Target, a three-helix bundle dimerization domain-containing protein from Streptacidiphilus: MPDESPHAAALDIPPDAPPEESPGEPPDEPPDESPDDGAVRDVTVRLETAYRDRCSPEQVSAAVSAAFEKFKDSRIRDFVPVLAERSARVALDGQARAGQRP

Starting binder, a minibinder of 69 residues: SKKLRKIKKIIELIQSAIIALIIFTTDIYANAGKESYEDIIRDIRSFAKAAKRNIRKIRKIIKEIKAMP

The predicted pose of the binder on its target:
């Protein structure tokens, strides 16, 4: 009864047909573009949705870019997206208030 | 060695979490009067999610070290 794990997973997943060897073993290093570019995109989309009635998409994009630039030299790379999202959101809230005059 | 490199990576992940926590909490205190509590809690939840991912990376590296000769 060796090797019984292979048949348990492949039969229950309908579409599947898992592609080539993306699995193997995650290297010690994640894909180099995923942590920064994907995170910037995700934060941008989320904030554009949250501020669509209060800020322009250009204000959102600029605030996100500035926030990620603020942390670009940080050793806290894994946490940069959450810190940058907060920094951008605080900036956008301030921009929305500053743009409101009496 | 490869094992030492993995241990160094674990230490860097821990340092990353500590530094990020200090920045995060300092920034919350600096802006707490300007934000709703719901927004602050949402940010805390996002930080906790990042911390869970960070810890998961650490645990994975520990397992890799234990599997090495």
């Amino acid at each position: 009864m060796p090797d019984e794990s292979p048949h348990a997973a492949a039969l229950d997943i309908p579409p599947d047909a898992p592609p080539e060897e993306s699995p193997g073993e995650p290297p010690d290093e994640p894909p180099d573009e995923s942590p920064d570019d994907g995170a910037v995109r995700d934060v941008t989309v989320r904030l554009e949705t949250a501020y669509r009635d209060r800020c322009s998409p250009e204000q959102v994009s600029a605030a996100v870019s500035a926030a990620f630039e603020k942390f670009k030299d940080s050793r806290i790379r894994d946490f940069v997206p959450v810190l940058a999202e907060r920094s951008a959101r605080v900036a956008l809230d301030g921009q929305a208030r500053a743009g409101q005059r009496p | 060695s490869k094992k030492l490199r993995k241990i160094k990576k674990i230490i860097e992940l821990i340092q990353s979490a500590i530094i990020a926590l200090i920045i995060f909490t300092t920034d919350i205190y600096a802006n707490a009067g300007k934000e709703s509590y719901e927004d602050i809690i949402r940010d805390i939840r996002s930080f906790a999610k990042a911390a869970k991912r960070n810890i998961r990376k650490i645990r994975k590296i520990i397992k890799e070290i234990k599997a090495m000769p």

The binder lies against one stretch of the target: a loop carrying Arg75, Ile76 and Asp78, then a helix carrying Phe79, Val82, Leu83, Arg86 and Arg89. The site is greasy in the middle, with positive charge towards one end.

Two binder helices cover it. On helix 1, Ser16, Ile19 and Ala20 rest against the target's Ile76, Ala17 and Ala20 touch Phe79, and Ile23 and Phe24 meet Leu83. On helix 2, Phe47, Ala50, Ala51 and Asn54 gather around Phe79. Charges frame this core: the binder's Asp27, Glu35 and Asp43 pair with Arg86, Asp43 also reaches Arg89, and Lys57 pairs with Asp78.

Every structure and every verdict below is computed, read from modelled complexes and not measured in a laboratory. Each candidate changes one or two residues of the incumbent, the best design so far, and takes its place only if it is predicted to bind better.

## I22T

What happens when a greasy helix 1 residue that misses the target becomes polar? Ile22 sits among the interface residues of helix 1 but has no steady contact with the target. The replacement is threonine.

The change is predicted to be neutral, so the starting design remains the incumbent. Thr22 finds no steady contact either, which probably explains why so little changes.

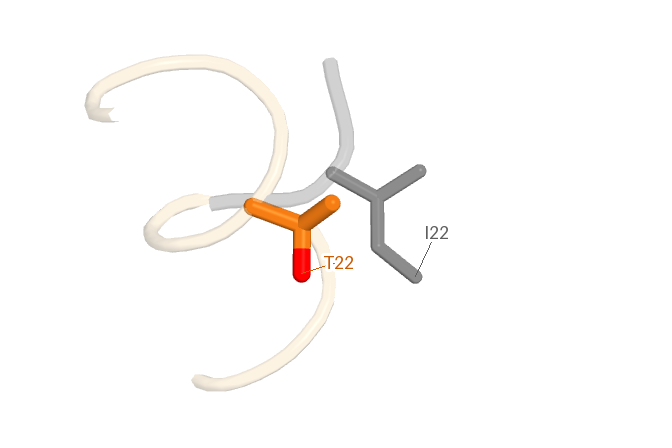
Close-up of I22T, with the old side chain in gray and the new one in orange; no target residue is close enough to be drawn. The close-ups each come from a single predicted structure, whose polar contacts are dashed; some don't hold up in repeat predictions, and the text doesn't count them.

## A20F

Can the middle of helix 1 hold a large aromatic side chain? Ala20 touches Ile76 and Phe79 of the target, and the replacement is phenylalanine.

This one is predicted to be strongly advantageous, and A20F is carried forward. The binder settles into a somewhat different pose, where Phe20 reaches Phe71, Ser74, Phe79 and Leu83. Glu12 gains a salt bridge with Arg75 and Leu13 now meets Ile76, while Ile19 lets go of Ile76. The likely reason is size: a broad nonpolar ring covers far more of this greasy surface than a methyl group can.

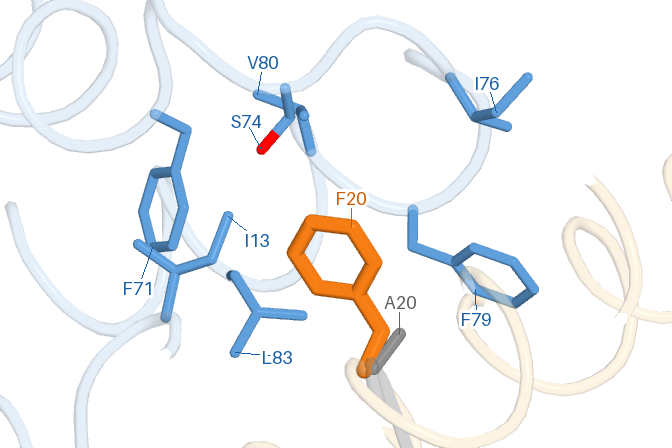
Close-up of A20F beside the target's Phe71, Ser74, Ile76, Phe79 and Leu83.

## T26A with R42S

Does it matter what sits near the target's arginines without bonding to them? Thr26, on helix 1, has no steady contact. Arg42, at the start of helix 2, lies close to Arg89, and both carry positive charge. The replacements are alanine at 26 and serine at 42.

Together they are predicted to be advantageous, and both join the incumbent. Neither new residue makes a steady contact. Relief from the repulsion between Arg42 and Arg89 is a plausible cause, though the pair was not split, so T26A may contribute too.

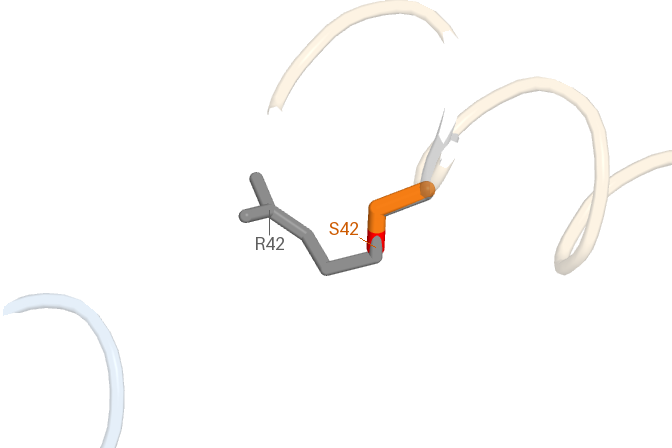
Close-up of R42S; no target residue is close enough to be drawn.

## F20A with K34L

How does the incumbent respond if position 20 returns to alanine while a loop lysine turns greasy? Phe20 touches Phe71, Ser74, Phe79 and Leu83; Lys34 has no steady contact. The replacements are alanine and leucine.

The candidate is predicted to be strongly damaging, and the incumbent stays. Ala20 keeps only Ile76 and Phe79, and Leu34 touches nothing steadily. As the pose moves, Ser16 hydrogen-bonds to the backbone of Arg75 and Ile19 regains Ile76, but Glu12 and Leu13 leave Ile76 and Phe47 leaves Leu83. The lost nonpolar surface at position 20 is the likelier cause, although this pair alone cannot prove it.

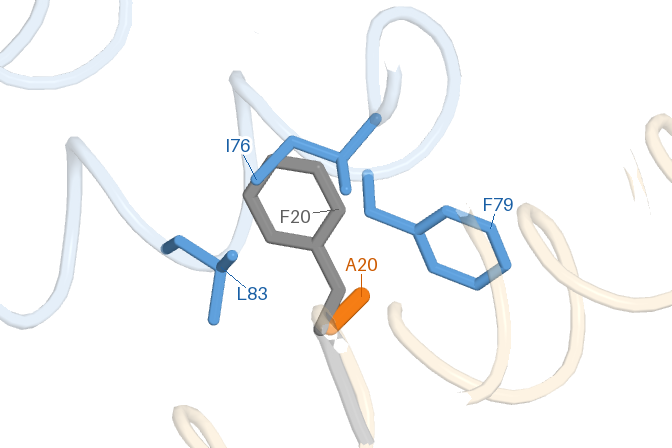
Close-up of F20A near the target's Ile76, Phe79 and Leu83.

## K2S with F20A

Does the same alanine fare differently beside a change near the start of the chain? Lys2 has no steady contact with the target and becomes serine. Phe20, with its four target neighbours, becomes alanine.

Again the prediction is strongly damaging, and nothing is carried forward. Ser2 stays out of contact, while Ala20 is back to Ile76 and Phe79. Glu12 loses both its salt bridge with Arg75 and its contact with Ile76. The smaller side chain at 20 again looks like the probable cause, with K2S not judged separately.

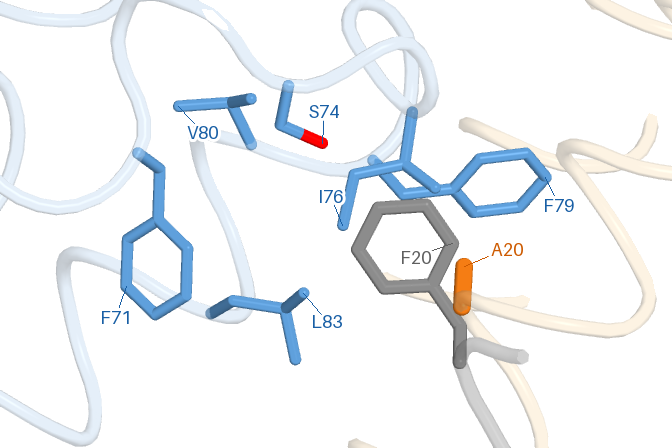
Close-up of F20A among the target's Phe71, Ser74, Ile76, Phe79 and Leu83.

## E12N with F20A

What if the charge facing Arg75 goes as well? Glu12, on helix 1, touches Arg75 and Ile76 and forms a salt bridge with Arg75. It becomes asparagine, while Phe20 becomes alanine.

The incumbent survives, because this pair too is predicted to be strongly damaging. Asn12 makes only slight contact with Arg75, and Ala20 reaches just Ile76 and Phe79. Asparagine has no charge to offer an arginine, and alanine offers little surface, so either change could hurt; the pair does not say how much each matters.

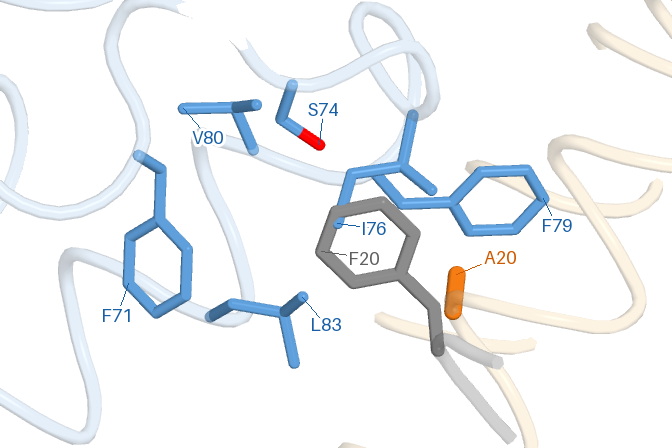
Close-up of F20A among the target's Phe71, Ser74, Ile76, Phe79 and Leu83.

## F24Y with D27S

Can polar groups serve better around Arg86? Phe24 touches Leu83 and Arg86, and Asp27, one turn further along helix 1, forms a salt bridge with Arg86. The replacements are tyrosine and serine.

The pair is predicted to be strongly damaging and is dropped. Tyr24 keeps Arg86 but loses Leu83. Ser27 hydrogen-bonds to Arg86 through both its side chain and its backbone, and Asp39 gains a salt bridge with Arg89. New polar contacts evidently do not rescue the model. Tyrosine's added hydroxyl may suit the ground near Leu83 poorly, but the two changes remain entangled.

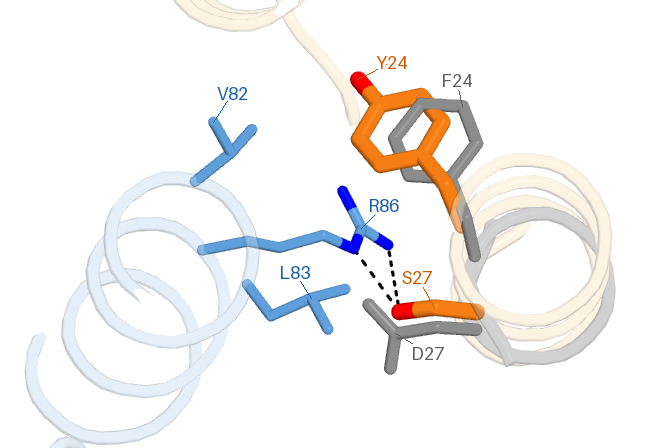
Close-up of F24Y and D27S near the target's Val82, Leu83 and Arg86.

## S16Y with R53Q

Is there room for a big side chain beside Ile76? Ser16 touches Ile76 from helix 1, and Arg53 on helix 2 lies against Asp78. The replacements are tyrosine and glutamine.

Despite richer local contacts, the candidate is predicted to be strongly damaging, and the incumbent holds. Tyr16 touches Ser74 and Ile76 and hydrogen-bonds to the backbone of Arg75, while Gln53 makes only slight contact with Asp78. The pose shifts, and Ile23 and Phe47 both lose Leu83. Tyrosine's bulk may force that shift, but the loss of Arg53's positive charge near Asp78 could also count.

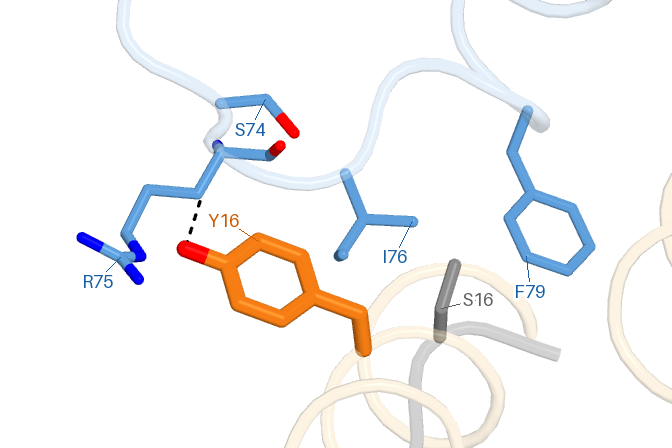
Close-up of S16Y near the target's Ser74, Arg75, Ile76 and Phe79.

## A17M with F20L

Could two flexible greasy side chains share the work of one ring? Ala17 touches Phe79, and Phe20 covers Phe71, Ser74, Phe79 and Leu83. Methionine goes in at 17 and leucine at 20.

The outcome is predicted to be strongly damaging, so neither replacement is kept. The model does not place this candidate reliably, so there are no new contacts to read. Leucine is greasy but smaller than phenylalanine and has no ring, while methionine is much bulkier than alanine; either could be at fault.

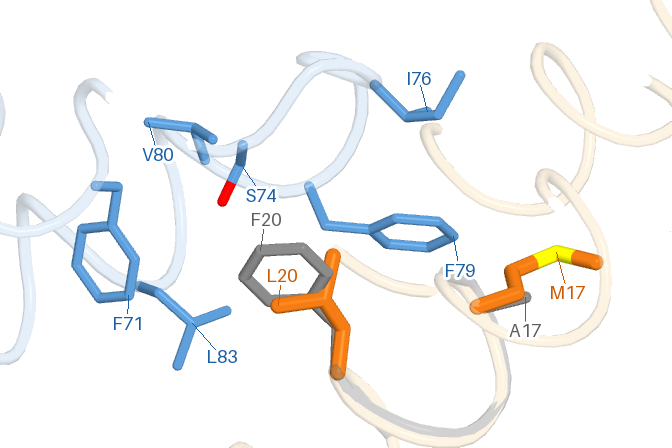
Close-up of A17M and F20L, laid onto the earlier pose, with the target's Phe71, Ile76, Phe79 and Leu83.

## F20E with S46G

What does a negative charge do in the greasy centre? Phe20 holds its usual four target neighbours, and Ser46, on helix 2, touches Val82. The replacements are glutamate and glycine.

They are predicted to be strongly damaging together, and the incumbent is unchanged. No trustworthy placement emerges, so contacts cannot be compared. A charged side chain among Phe71, Phe79 and Leu83 is the natural suspect, with S46G's share unknown.

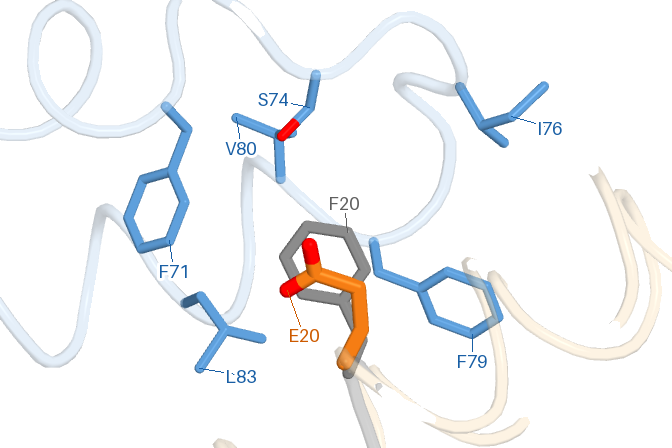
Close-up of F20E, laid onto the earlier pose, with the target's Phe71, Ser74, Phe79 and Leu83.

## F47M

Does helix 2 need an aromatic ring against Phe79? Phe47 touches Phe79 and Leu83 of the target. Methionine, also greasy but slimmer and more flexible, replaces it.

The swap is predicted to be plainly damaging, and phenylalanine stays. Met47 still touches Phe79 and picks up Val82 in place of Leu83, in a shifted pose. Since the number of neighbours hardly changes, the loss of the flat aromatic ring is a reasonable explanation.

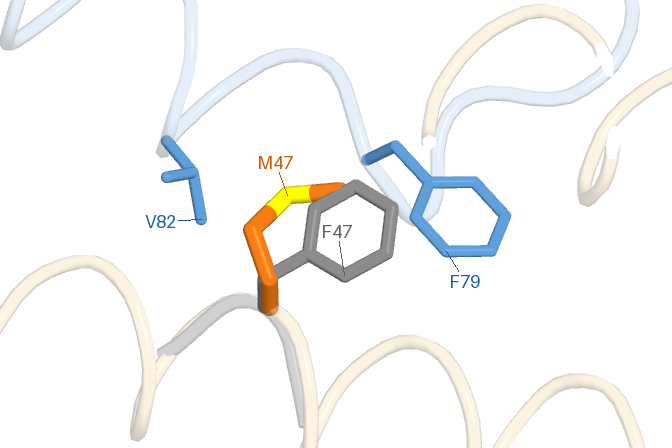
Close-up of F47M near the target's Phe79 and Val82.

## I23L with D43Q

How much rides on the acid facing the two arginines? Ile23 touches Leu83. Asp43, on helix 2, forms salt bridges with Arg86 and Arg89, though it also sits near the like-charged Glu85. The replacements are leucine and glutamine.

The candidate is predicted to be strongly damaging and goes no further. Its pose is too uncertain to yield contacts. Glutamine is polar but uncharged, so losing the attraction to both arginines is the likelier problem; I23L, a subtle change of shape, is not cleared.

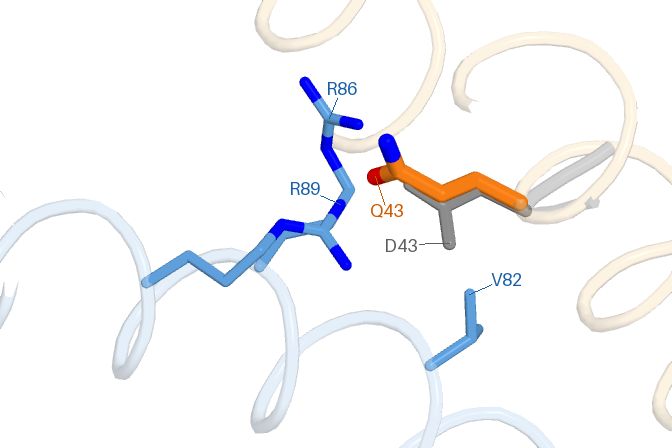
Close-up of D43Q, laid onto the earlier pose, with the target's Val82, Arg86 and Arg89.

## F20A

What does alanine at position 20 do with nothing else changed? Phe20 still spans Phe71, Ser74, Phe79 and Leu83.

By itself, the replacement is predicted to be strongly damaging, and Phe20 remains. Ala20 retreats to Ile76 and Phe79. Ser16 gains its hydrogen bond to the backbone of Arg75 and Ile19 regains Ile76, yet Glu12 and Leu13 lose Ile76 and Phe47 loses Leu83. This isolates the effect seen in the earlier pairs: the lost bulk at 20 is probably enough to account for a large drop.

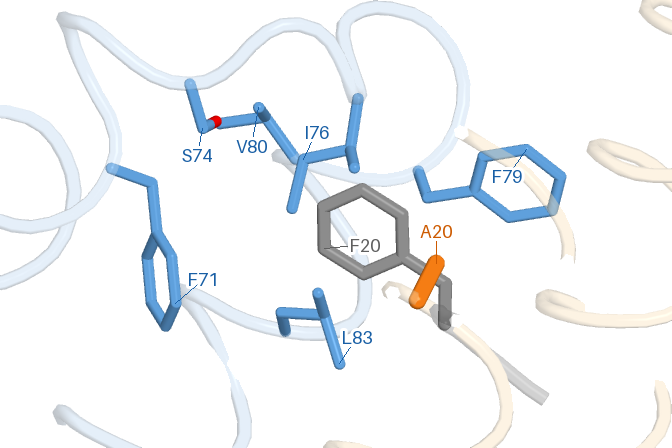
Close-up of F20A among the target's Phe71, Ser74, Ile76, Phe79 and Leu83.

## E12L with A51L

Can greasy contact stand in for a salt bridge at the edge? Glu12 touches Arg75 and Ile76 and pairs with Arg75's charge; Ala51, on helix 2, touches Phe79. Both become leucine.

Overall, the pair is predicted to be neutral, and the incumbent keeps its place. Leu12 still touches Arg75 and Ile76 without the salt bridge, and Leu51 still meets Phe79. Retained nonpolar contact may make up for the missing charge, though two opposite effects could also be cancelling out.

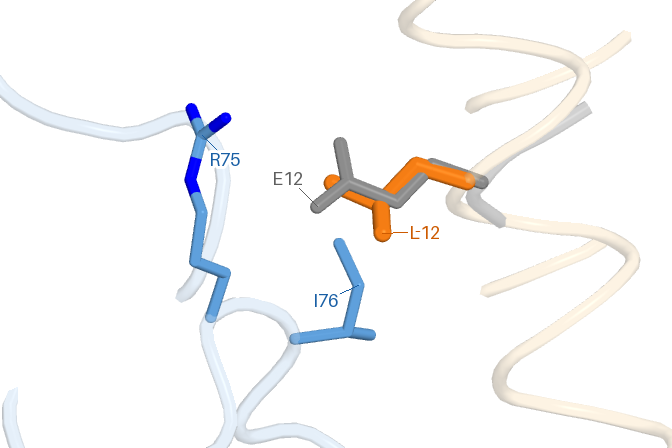
Close-up of E12L near the target's Arg75 and Ile76.

## F24L with N54V

What if both helices trade a side chain for a branched, greasy one? Phe24 touches Leu83 and Arg86, and Asn54, on helix 2, touches Phe79. The replacements are leucine and valine.

The pair is predicted to be advantageous, and both replacements enter the incumbent. Leu24 keeps Leu83 but gives up Arg86, while Val54 touches Phe79 and Asp78. Asp39 gains a salt bridge with Arg89, as Asp27 loses its own with Arg86 and Phe47 leaves Leu83. Nonpolar valine should suit Phe79 better than polar asparagine, but the credit cannot be divided.

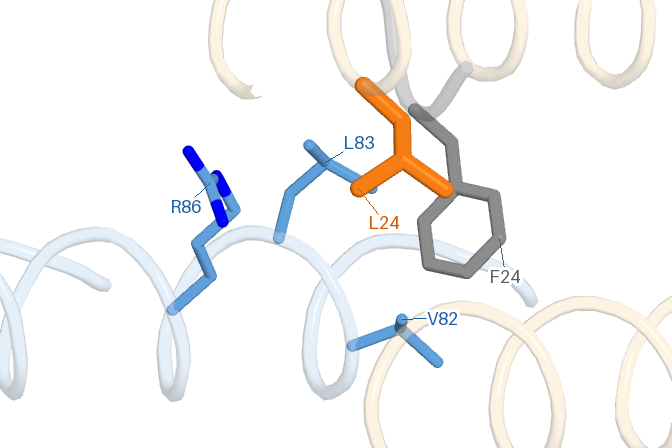
Close-up of F24L near the target's Val82, Leu83 and Arg86.

## D43W with F47M

Could a large aromatic residue replace the acid on helix 2? Asp43 forms salt bridges with Arg86 and Arg89, and Phe47 touches Phe79. They become tryptophan and methionine.

The incumbent stands, since this pair is predicted to be strongly damaging. The model gives no dependable placement. Tryptophan brings bulk but no negative charge for the arginines, a likely handicap, and F47M may add to it.

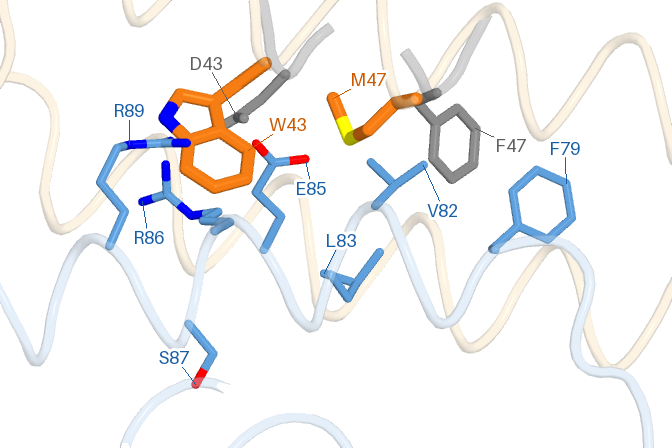
Close-up of D43W and F47M, laid onto the earlier pose, with the target's Phe79, Arg86 and Arg89.

## The design that remains

The best design overall is the incumbent that took in F24L and N54V. It differs from the start by A20F, F24L, T26A, R42S and N54V, and is predicted to be far better, with a confidently modelled interface.

Final binder: SKKLRKIKKIIELIQSAIIFLIILTADIYANAGKESYEDIISDIRSFAKAAKRVIRKIRKIIKEIKAMP

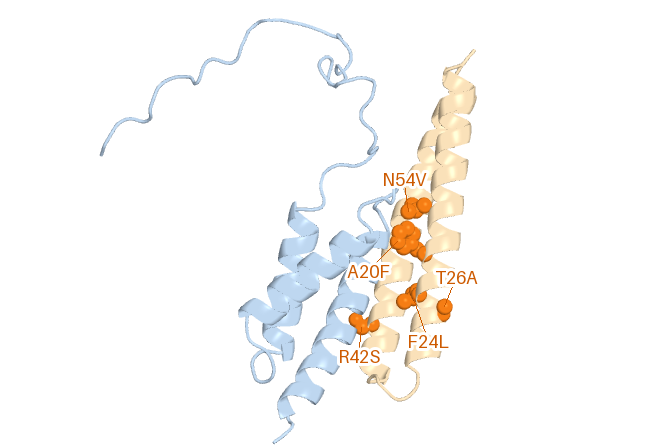
The whole final complex, with the target in pale blue, the binder in pale orange and the side chains that differ from the start as orange spheres.

## What this target wants from a binder

The predictions favor a large aromatic side chain at binder position 20, over the target's Phe71, Phe79 and Leu83. Alanine there is strongly damaging even alone; leucine and glutamate fail too, though only in pairs. Position 47 also favors phenylalanine, against Phe79, over methionine.

Around that core, smaller greasy residues look suitable: leucine at 24 near Leu83 and valine at 54 against Phe79, supported only as a pair. Tyrosine at 24 fares badly alongside D27S. Small residues at 16 and 17 are the safer choice, since the larger ones tried there fail, each with a partner change.

Near Arg86 and Arg89, the predictions favor negative charge. Asp43 pairs with both, and neither glutamine nor tryptophan replaces it successfully, again in pairs. Glu35 and Asp39 add acids nearby in the final model, but were never varied. Positive charge beside Arg89 is best avoided, as R42S suggests, with T26A sharing the credit. At the other end, Lys57 suits Asp78, though it too is untested.

Position 12 seems more forgiving: glutamate can pair with Arg75, yet leucine alongside A51L does about as well. Position 22, which faces no target residue, offers little to gain from the one change tried.